Biochemist: The target is an Asp23/Gls24 family envelope stress response protein from Pseudonocardiaceae: MEPAEHVEPAERVEAALLAHPSVARLHGGFASYLPGRRVDGVRLTDRTAVSVVLRAGRPIPEVVEELRAAVREVAGPAPVDITVADLEDL

The starting binder is a nanobody: QVQLVETGGGLVQPGGSLRLSCTASRYTFSNYAMNWVRQAPGKGLEWLSGIYVKGKVKYYVDSVKGRFTISRDNAKNTLYLQMNSLQPDDTAVYFCARREAGYTSELRDYWGQGTQVTVSS

Folding the sequences together gives this model.
Amino acid sequence: MEPAEHVEPAERVEAALLAHPSVARLHGGFASYLPGRRVDGVRLTDRTAVSVVLRAGRPIPEVVEELRAAVREVAGPAPVDITVADLEDL
Amino acid sequence: QVQLVETGGGLVQPGGSLRLSCTASRYTFSNYAMNWVRQAPGKGLEWLSGIYVKGKVKYYVDSVKGRFTISRDNAKNTLYLQMNSLQPDDTAVYFCARREAGYTSELRDYWGQGTQVTVSS
Repeated sequence: MEPAEHVEPAERVEAALLAHPSVARLHGGFASYLPGRRVDGVRLTDRTAVSVVLRAGRPIPEVVEELRAAVREVAGPAPVDITVADLEDL
Repeated sequence: QVQLVETGGGLVQPGGSLRLSCTASRYTFSNYAMNWVRQAPGKGLEWLSGIYVKGKVKYYVDSVKGRFTISRDNAKNTLYLQMNSLQPDDTAVYFCARREAGYTSELRDYWGQGTQVTVSS
């Protein structure tokens, strides 16, 4: 049996972003601080702010809207601000 | 020990349809986004489609958009890919996949053994 994962809200957001193949990594312009752990590129206040590095190959606006919807699925209806900090693999 | 088992592949004529299934076990399926990936003979992996935990948020690459539909049934721990208007270029081994995220220092993808889809007249 696999241990429970994604316990903290910031970890659920991180997992949702990284599950998208166009996301290379989260960008560390800001972070969420958890017990014993830091989640780069996620800040949860009355809004959800995320910062990502994307892999090139798909239209950025389409990827961003997919990511916005994914974050809402795991974090709820709060407004989602997405920063694309860089593109990779071109 | 994540386990993913793909079924539903086969031989189909151009223009035909197939529905693939992927049964997941040994993890909480409903907590994870899932993907379909294919590998044509002699080619690299192509990430075709993904679906998020509630089954409402989905993505597709352009080559399958409008022809393929991803869905999930969390009560049955099953991922689906409905493939319509199949063409010879869709011939490949199809895998369901779960991308490991955030928990370990190494990114890891989990795959099933794949199911062969062959589109031929």

What does the site look like?

Structural biologist: It spans the target's acidic N-terminus, helical surfaces rich in alanine and glutamate, and nearby loops and strands bearing arginines. All structures and binding outcomes here are computed, not measured. Numbering runs sequentially along each chain, without an antibody scheme.

Biochemist: Is K58L/Y59I, in CDR2, predicted to strengthen or weaken binding?

Structural biologist: Neither; predicted binding stays about the same, so the start remains our baseline, the design to beat. Neither residue at 58 makes a lasting contact. Isoleucine at 59 keeps the tyrosine's packing against target H20 and E66 but loses P21. Elsewhere, binder Y52 gains a hydrogen bond to the H20 backbone, while binder K65 loses its salt bridge to target E62.

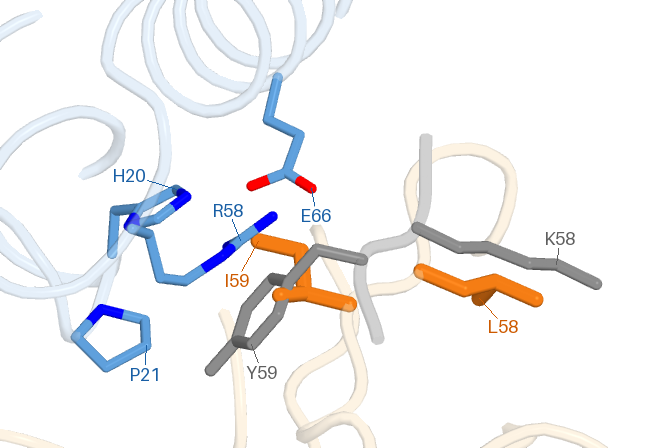
K58L/Y59I near target H20, P21, R58 and E66, with old side chains gray, new ones orange and target residues blue. Here and below, any dashes link polar atoms that lie close in one sampled model; the text counts only contacts that most of the models share.

Biochemist: How would you describe the impact of Y27F, in CDR1?

Structural biologist: Negligible, most likely, and the baseline stays. The tyrosine only grazes target E2 and phenylalanine has no stable partner, so the hydroxyl seems to matter little here.

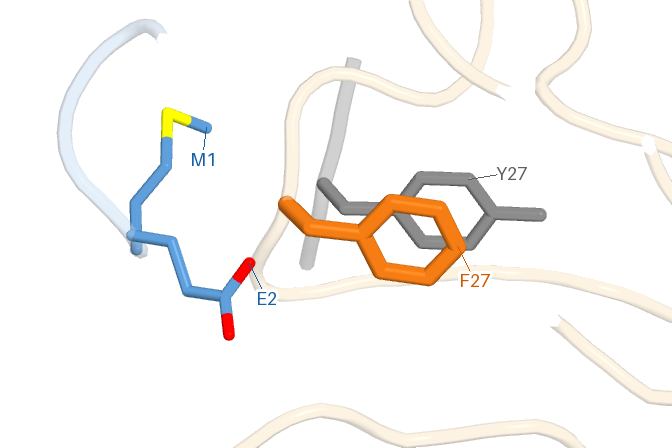
Y27F beside target M1 and E2.

Biochemist: Is E100K, in CDR3, predicted to improve on the baseline?

Structural biologist: No, it is roughly equal and is not kept. Binder E100 lies near target E2 and E5, so reversing its charge might relieve repulsion. But the variant cannot be placed reliably, leaving the lysine's contacts unknown.

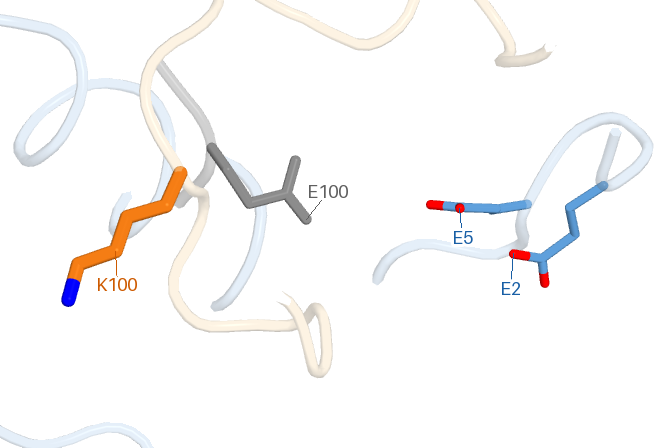
E100K near target E2 and E5.

Biochemist: Is the N35F/R99P variant predicted to bind more weakly than the baseline, or more strongly?

Structural biologist: More weakly, most likely, so both mutations are dropped. N35 in CDR1 brushes target A19 and P21, and R99 in CDR3 rests against A19. The variant's pose is uncertain. A bulky ring could crowd the interface, or proline could distort CDR3.

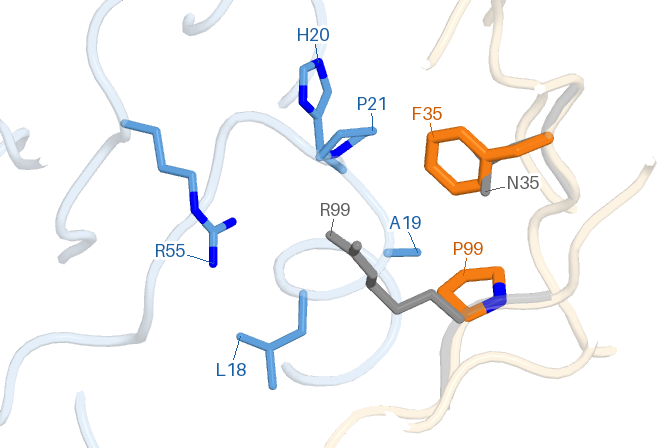
N35F/R99P laid onto the earlier design's pose, with target L18, A19, H20, P21 and R55.

Biochemist: Would L107I, in CDR3, be expected to strengthen the binder's grip?

Structural biologist: Yes, it is predicted to, and it becomes the baseline. Leucine has no consistent contact, whereas isoleucine lightly touches target V23 and A24. That hardly explains the gain, though branching nearer the backbone may help settle the loop.

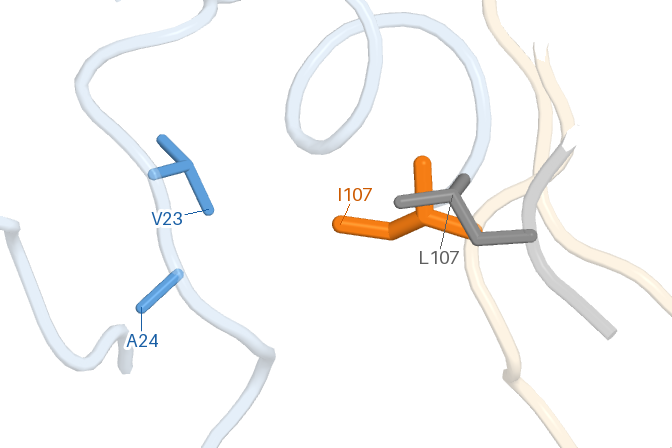
L107I beside target V23 and A24.

Biochemist: After Y27I, how well is this nanobody expected to bind?

Structural biologist: Probably about as well as before, so Y27 stays. In this baseline its ring lies against target E2, which isoleucine scarcely reaches. A smaller hydrophobic side chain appears tolerable.

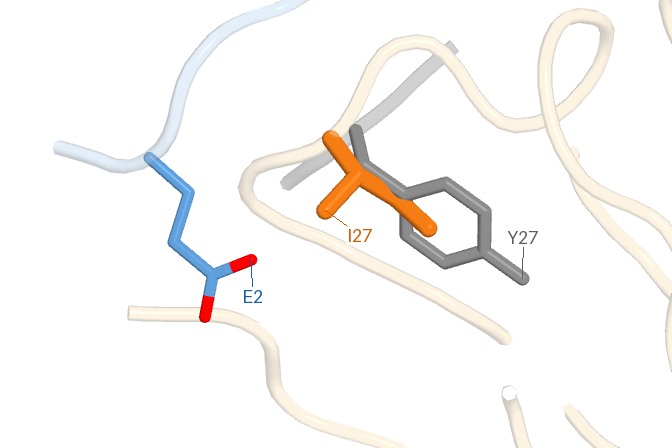
Y27I beside target E2.

Biochemist: Is V53F/I107M predicted to strengthen or weaken binding?

Structural biologist: To weaken it, so the baseline holds. V53 in CDR2 hydrogen-bonds through its backbone to target E73, and binder I107 skims target V23 and A24. No dependable pose emerges for the variant. Both mutations remove beta-branching, which may support these loops, but their effects cannot be separated.

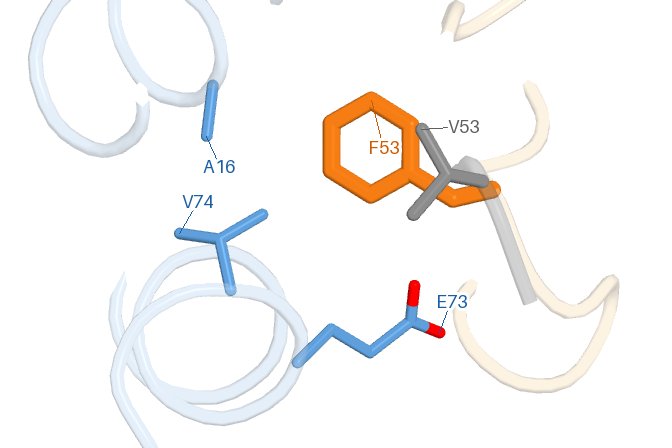
V53F near target A16, E73 and V74.

Biochemist: What impact does R99K have on predicted binding?

Structural biologist: Strongly negative, most likely, and R99 stays. The arginine now packs against target L18 and A19, while the lysine variant has no clear placement. Since the charge is conserved, arginine's reach and flat guanidinium group are probably what count.

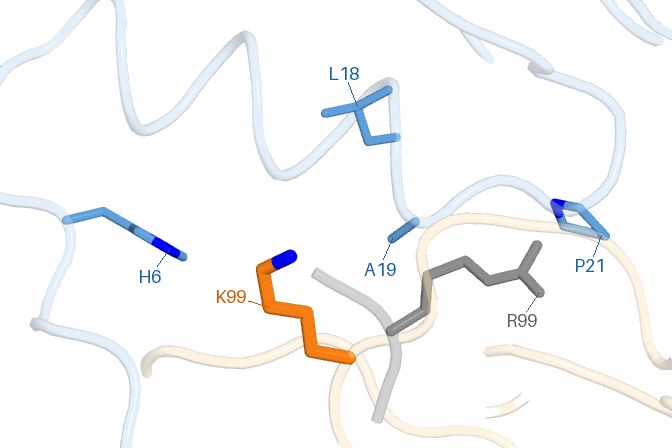
R99K with target H6, L18, A19 and P21.

Biochemist: Is V57N/E100D predicted to be an improvement?

Structural biologist: Yes, a large one, and both enter the baseline. In CDR2, V57 packs against target A69, A70 and E73, with a backbone hydrogen bond to E73. Asparagine loses the A70 contact but hydrogen-bonds to E73 and the A69 backbone. In CDR3, E100 has no steady partner by now, whereas the shorter aspartate sits against target H6. Binder R26 and A101 also gain backbone hydrogen bonds to target E2 and H6, respectively. This variant alone cannot tell us which mutation helps.

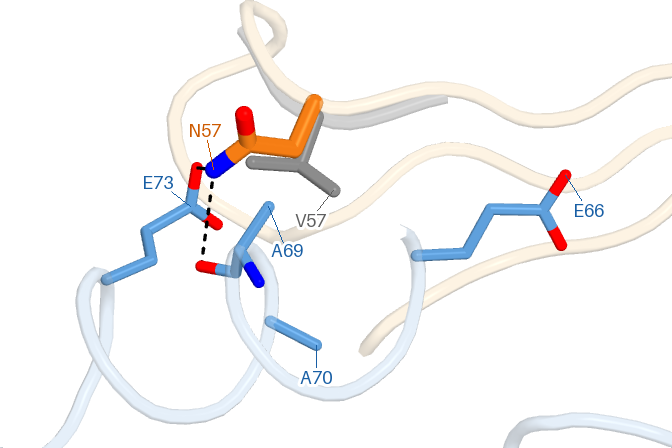
V57N with target E66, A69, A70 and E73.

Biochemist: Would V53P make modelled binding weaker or stronger?

Structural biologist: Stronger, most likely, and it is carried forward. Valine's packing and backbone hydrogen bond with target E73 give way to a glancing touch, so the contacts do not explain it. Proline may hold CDR2 in a suitable shape.

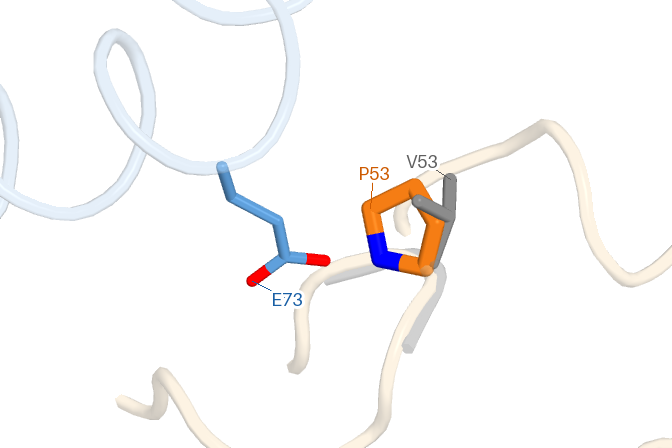
V53P beside target E73.

Biochemist: Would R98H, in CDR3, be expected to tighten the grip?

Structural biologist: No, the predicted grip is far weaker, so R98 stays. It forms a salt bridge with target E2. The variant's pose is unresolved, but histidine, shorter and mostly neutral, is unlikely to replace that bridge.

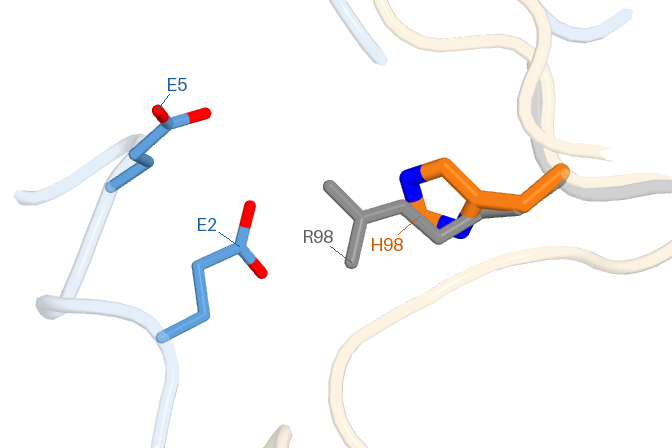
R98H laid onto the earlier design's pose, near target E2 and E5.

Biochemist: How well is the nanobody predicted to bind after G102L, also in CDR3?

Structural biologist: Probably far less well, and glycine is retained. G102 makes only faint contact with target E14 and R37, and the variant lacks a trustworthy pose. The loop may need backbone angles that glycine adopts more easily.

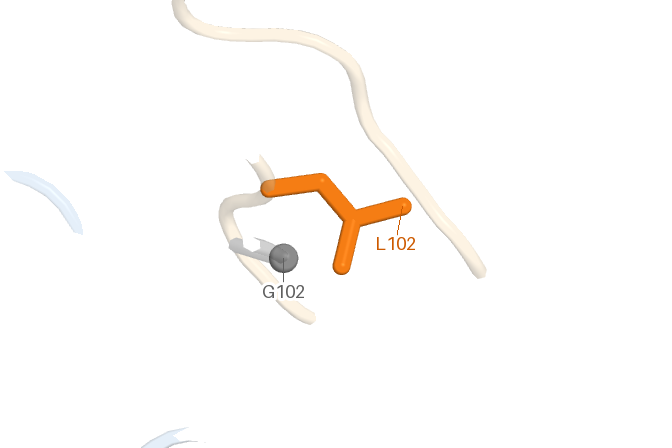
G102L, with no target residue close enough to be drawn.

Biochemist: Is Y52V, in CDR2, predicted to strengthen or weaken binding?

Structural biologist: To weaken it, so it is set aside. The tyrosine covers target A16 and A70 and hydrogen-bonds to the A16 backbone. Valine instead meets target A19 in a shifted pose, and binder Y27 and K54 lose their contacts with target E2 and E73, respectively. The ring seems to anchor CDR2 on the flat surface those small alanines provide.

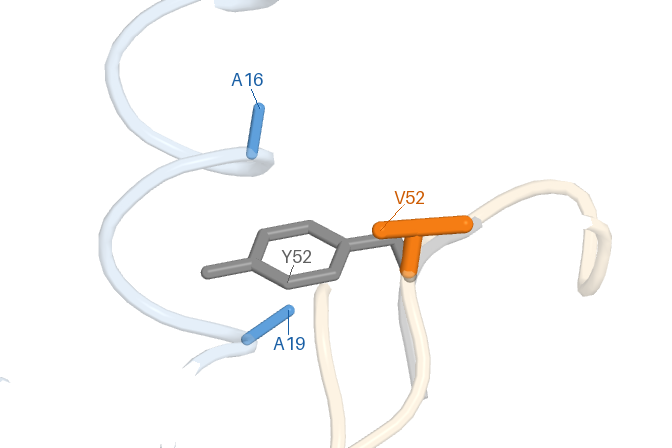
Y52V with target A16 and A19, the old binder laid onto the new pose.

Biochemist: How would you describe the impact of I107L/Y110R, both in CDR3?

Structural biologist: Very negative, most likely, so neither is kept. Either residue at 107 packs against target L18, and R110 turns a marginal contact with target E2 into a salt bridge. However, binder Y27 leaves E2, and the bridge from binder K65 to target E62 disappears, even as CDR2 gains contacts. Undoing L107I may contribute. An added salt bridge does not guarantee a better interface.

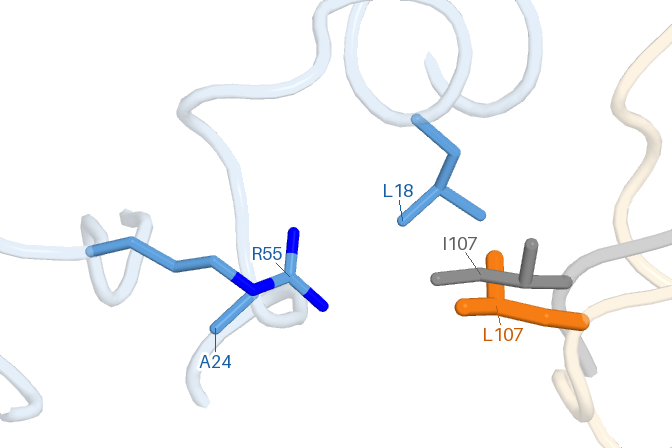
I107L with target L18, A24 and R55.

Biochemist: Is N57V predicted to improve on the baseline?

Structural biologist: Yes, and it becomes the new baseline. Asparagine's hydrogen bonds to target E73 and the A69 backbone are traded for valine's packing across A69, A70 and E73. A nonpolar side chain plausibly suits this alanine patch and costs less to strip of water. This suggests E100D drives the earlier paired gain, although P53 may have changed what position 57 prefers.

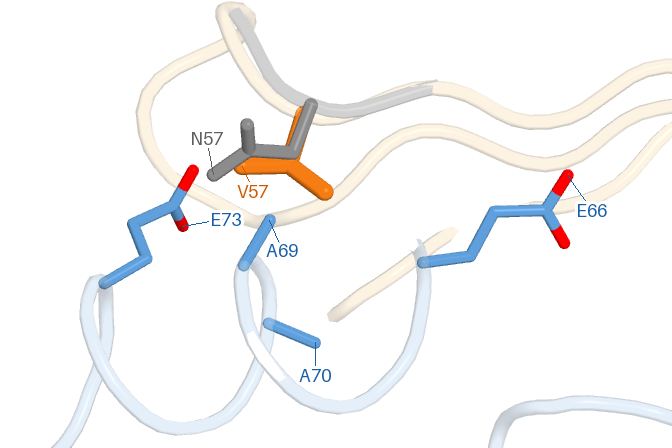
N57V with target E66, A69, A70 and E73.

Biochemist: Is the R98A/Y110Q variant expected to bind more weakly or more strongly?

Structural biologist: Much more weakly, most likely, and the baseline stands. R98's salt bridge and Y110's light contact with target E2 both vanish, as does binder R26's backbone hydrogen bond to it. Taken with R98H, this points toward the lost bridge, though Y110Q may share the blame.

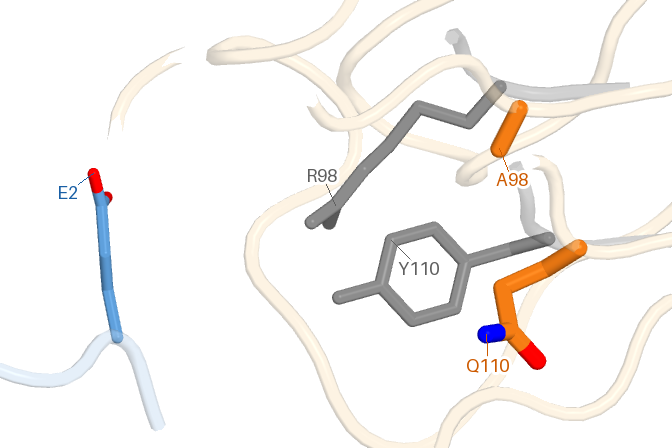
R98A/Y110Q beside target E2.

Biochemist: Would Y27R strengthen the modelled grip?

Structural biologist: No, it is predicted to weaken it greatly, so Y27 stays. The tyrosine lies against target E2, but arginine finds no lasting partner despite its complementary charge. Binder R26 loses its backbone bond to E2, and new hydrogen bonds from binder T28, K54 and D100 apparently fail to compensate.

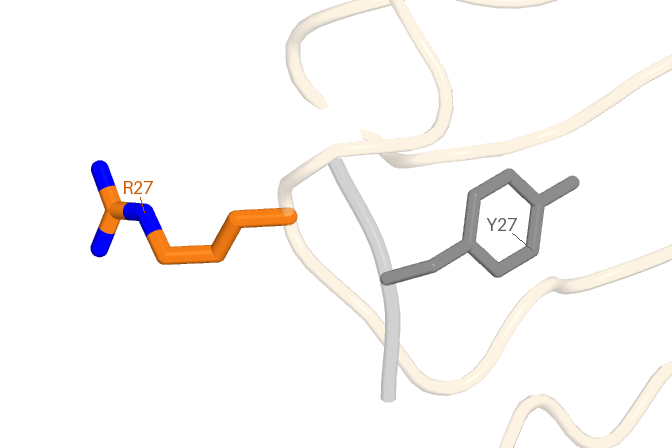
Y27R, the old binder laid onto the new pose, with no target residue close enough to be drawn.

Biochemist: Which design ranks best overall?

Structural biologist: The one carrying V53P/E100D/L107I, with valine back at 57, which is predicted to bind far better than the start: QVQLVETGGGLVQPGGSLRLSCTASRYTFSNYAMNWVRQAPGKGLEWLSGIYPKGKVKYYVDSVKGRFTISRDNAKNTLYLQMNSLQPDDTAVYFCARRDAGYTSEIRDYWGQGTQVTVSS

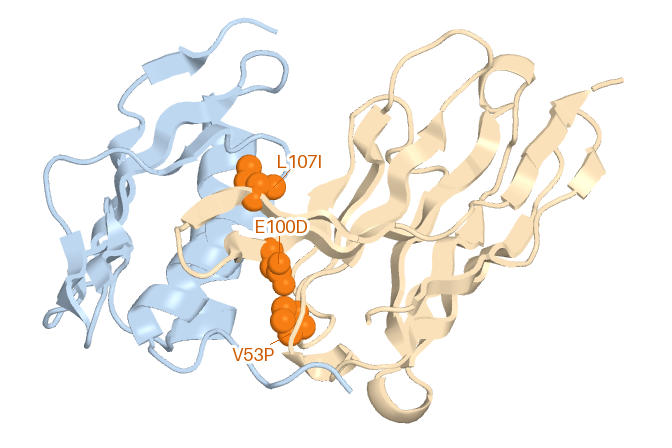
The final complex, with the target pale blue, the binder pale orange and the side chains of V53P/E100D/L107I as orange spheres.

Biochemist: What does this target want from a binder?

Structural biologist: On the target's helices, the predictions favor close packing from CDR2: an aromatic Y52 over A16 and A70, and a compact, nonpolar V57 against A69, A70 and E73, with proline at 53. In CDR3 they favor arginine at 98 to pair with target E2, arginine at 99 against target L18 and A19, and beta-branched I107 against L18. They also favor glycine at 102 and, less certainly, aspartate at 100.

Binder position 27 tolerates phenylalanine or isoleucine in earlier baselines, whereas arginine fares badly later. The predictions argue against replacing R98 or R99, even with histidine or lysine respectively, shrinking Y52, or adding bulk at 102. Nor do they reward simply adding positive charge near the target's acidic N-terminus, since no variant that does so, at binder position 27, 100 or 110, improves on its baseline.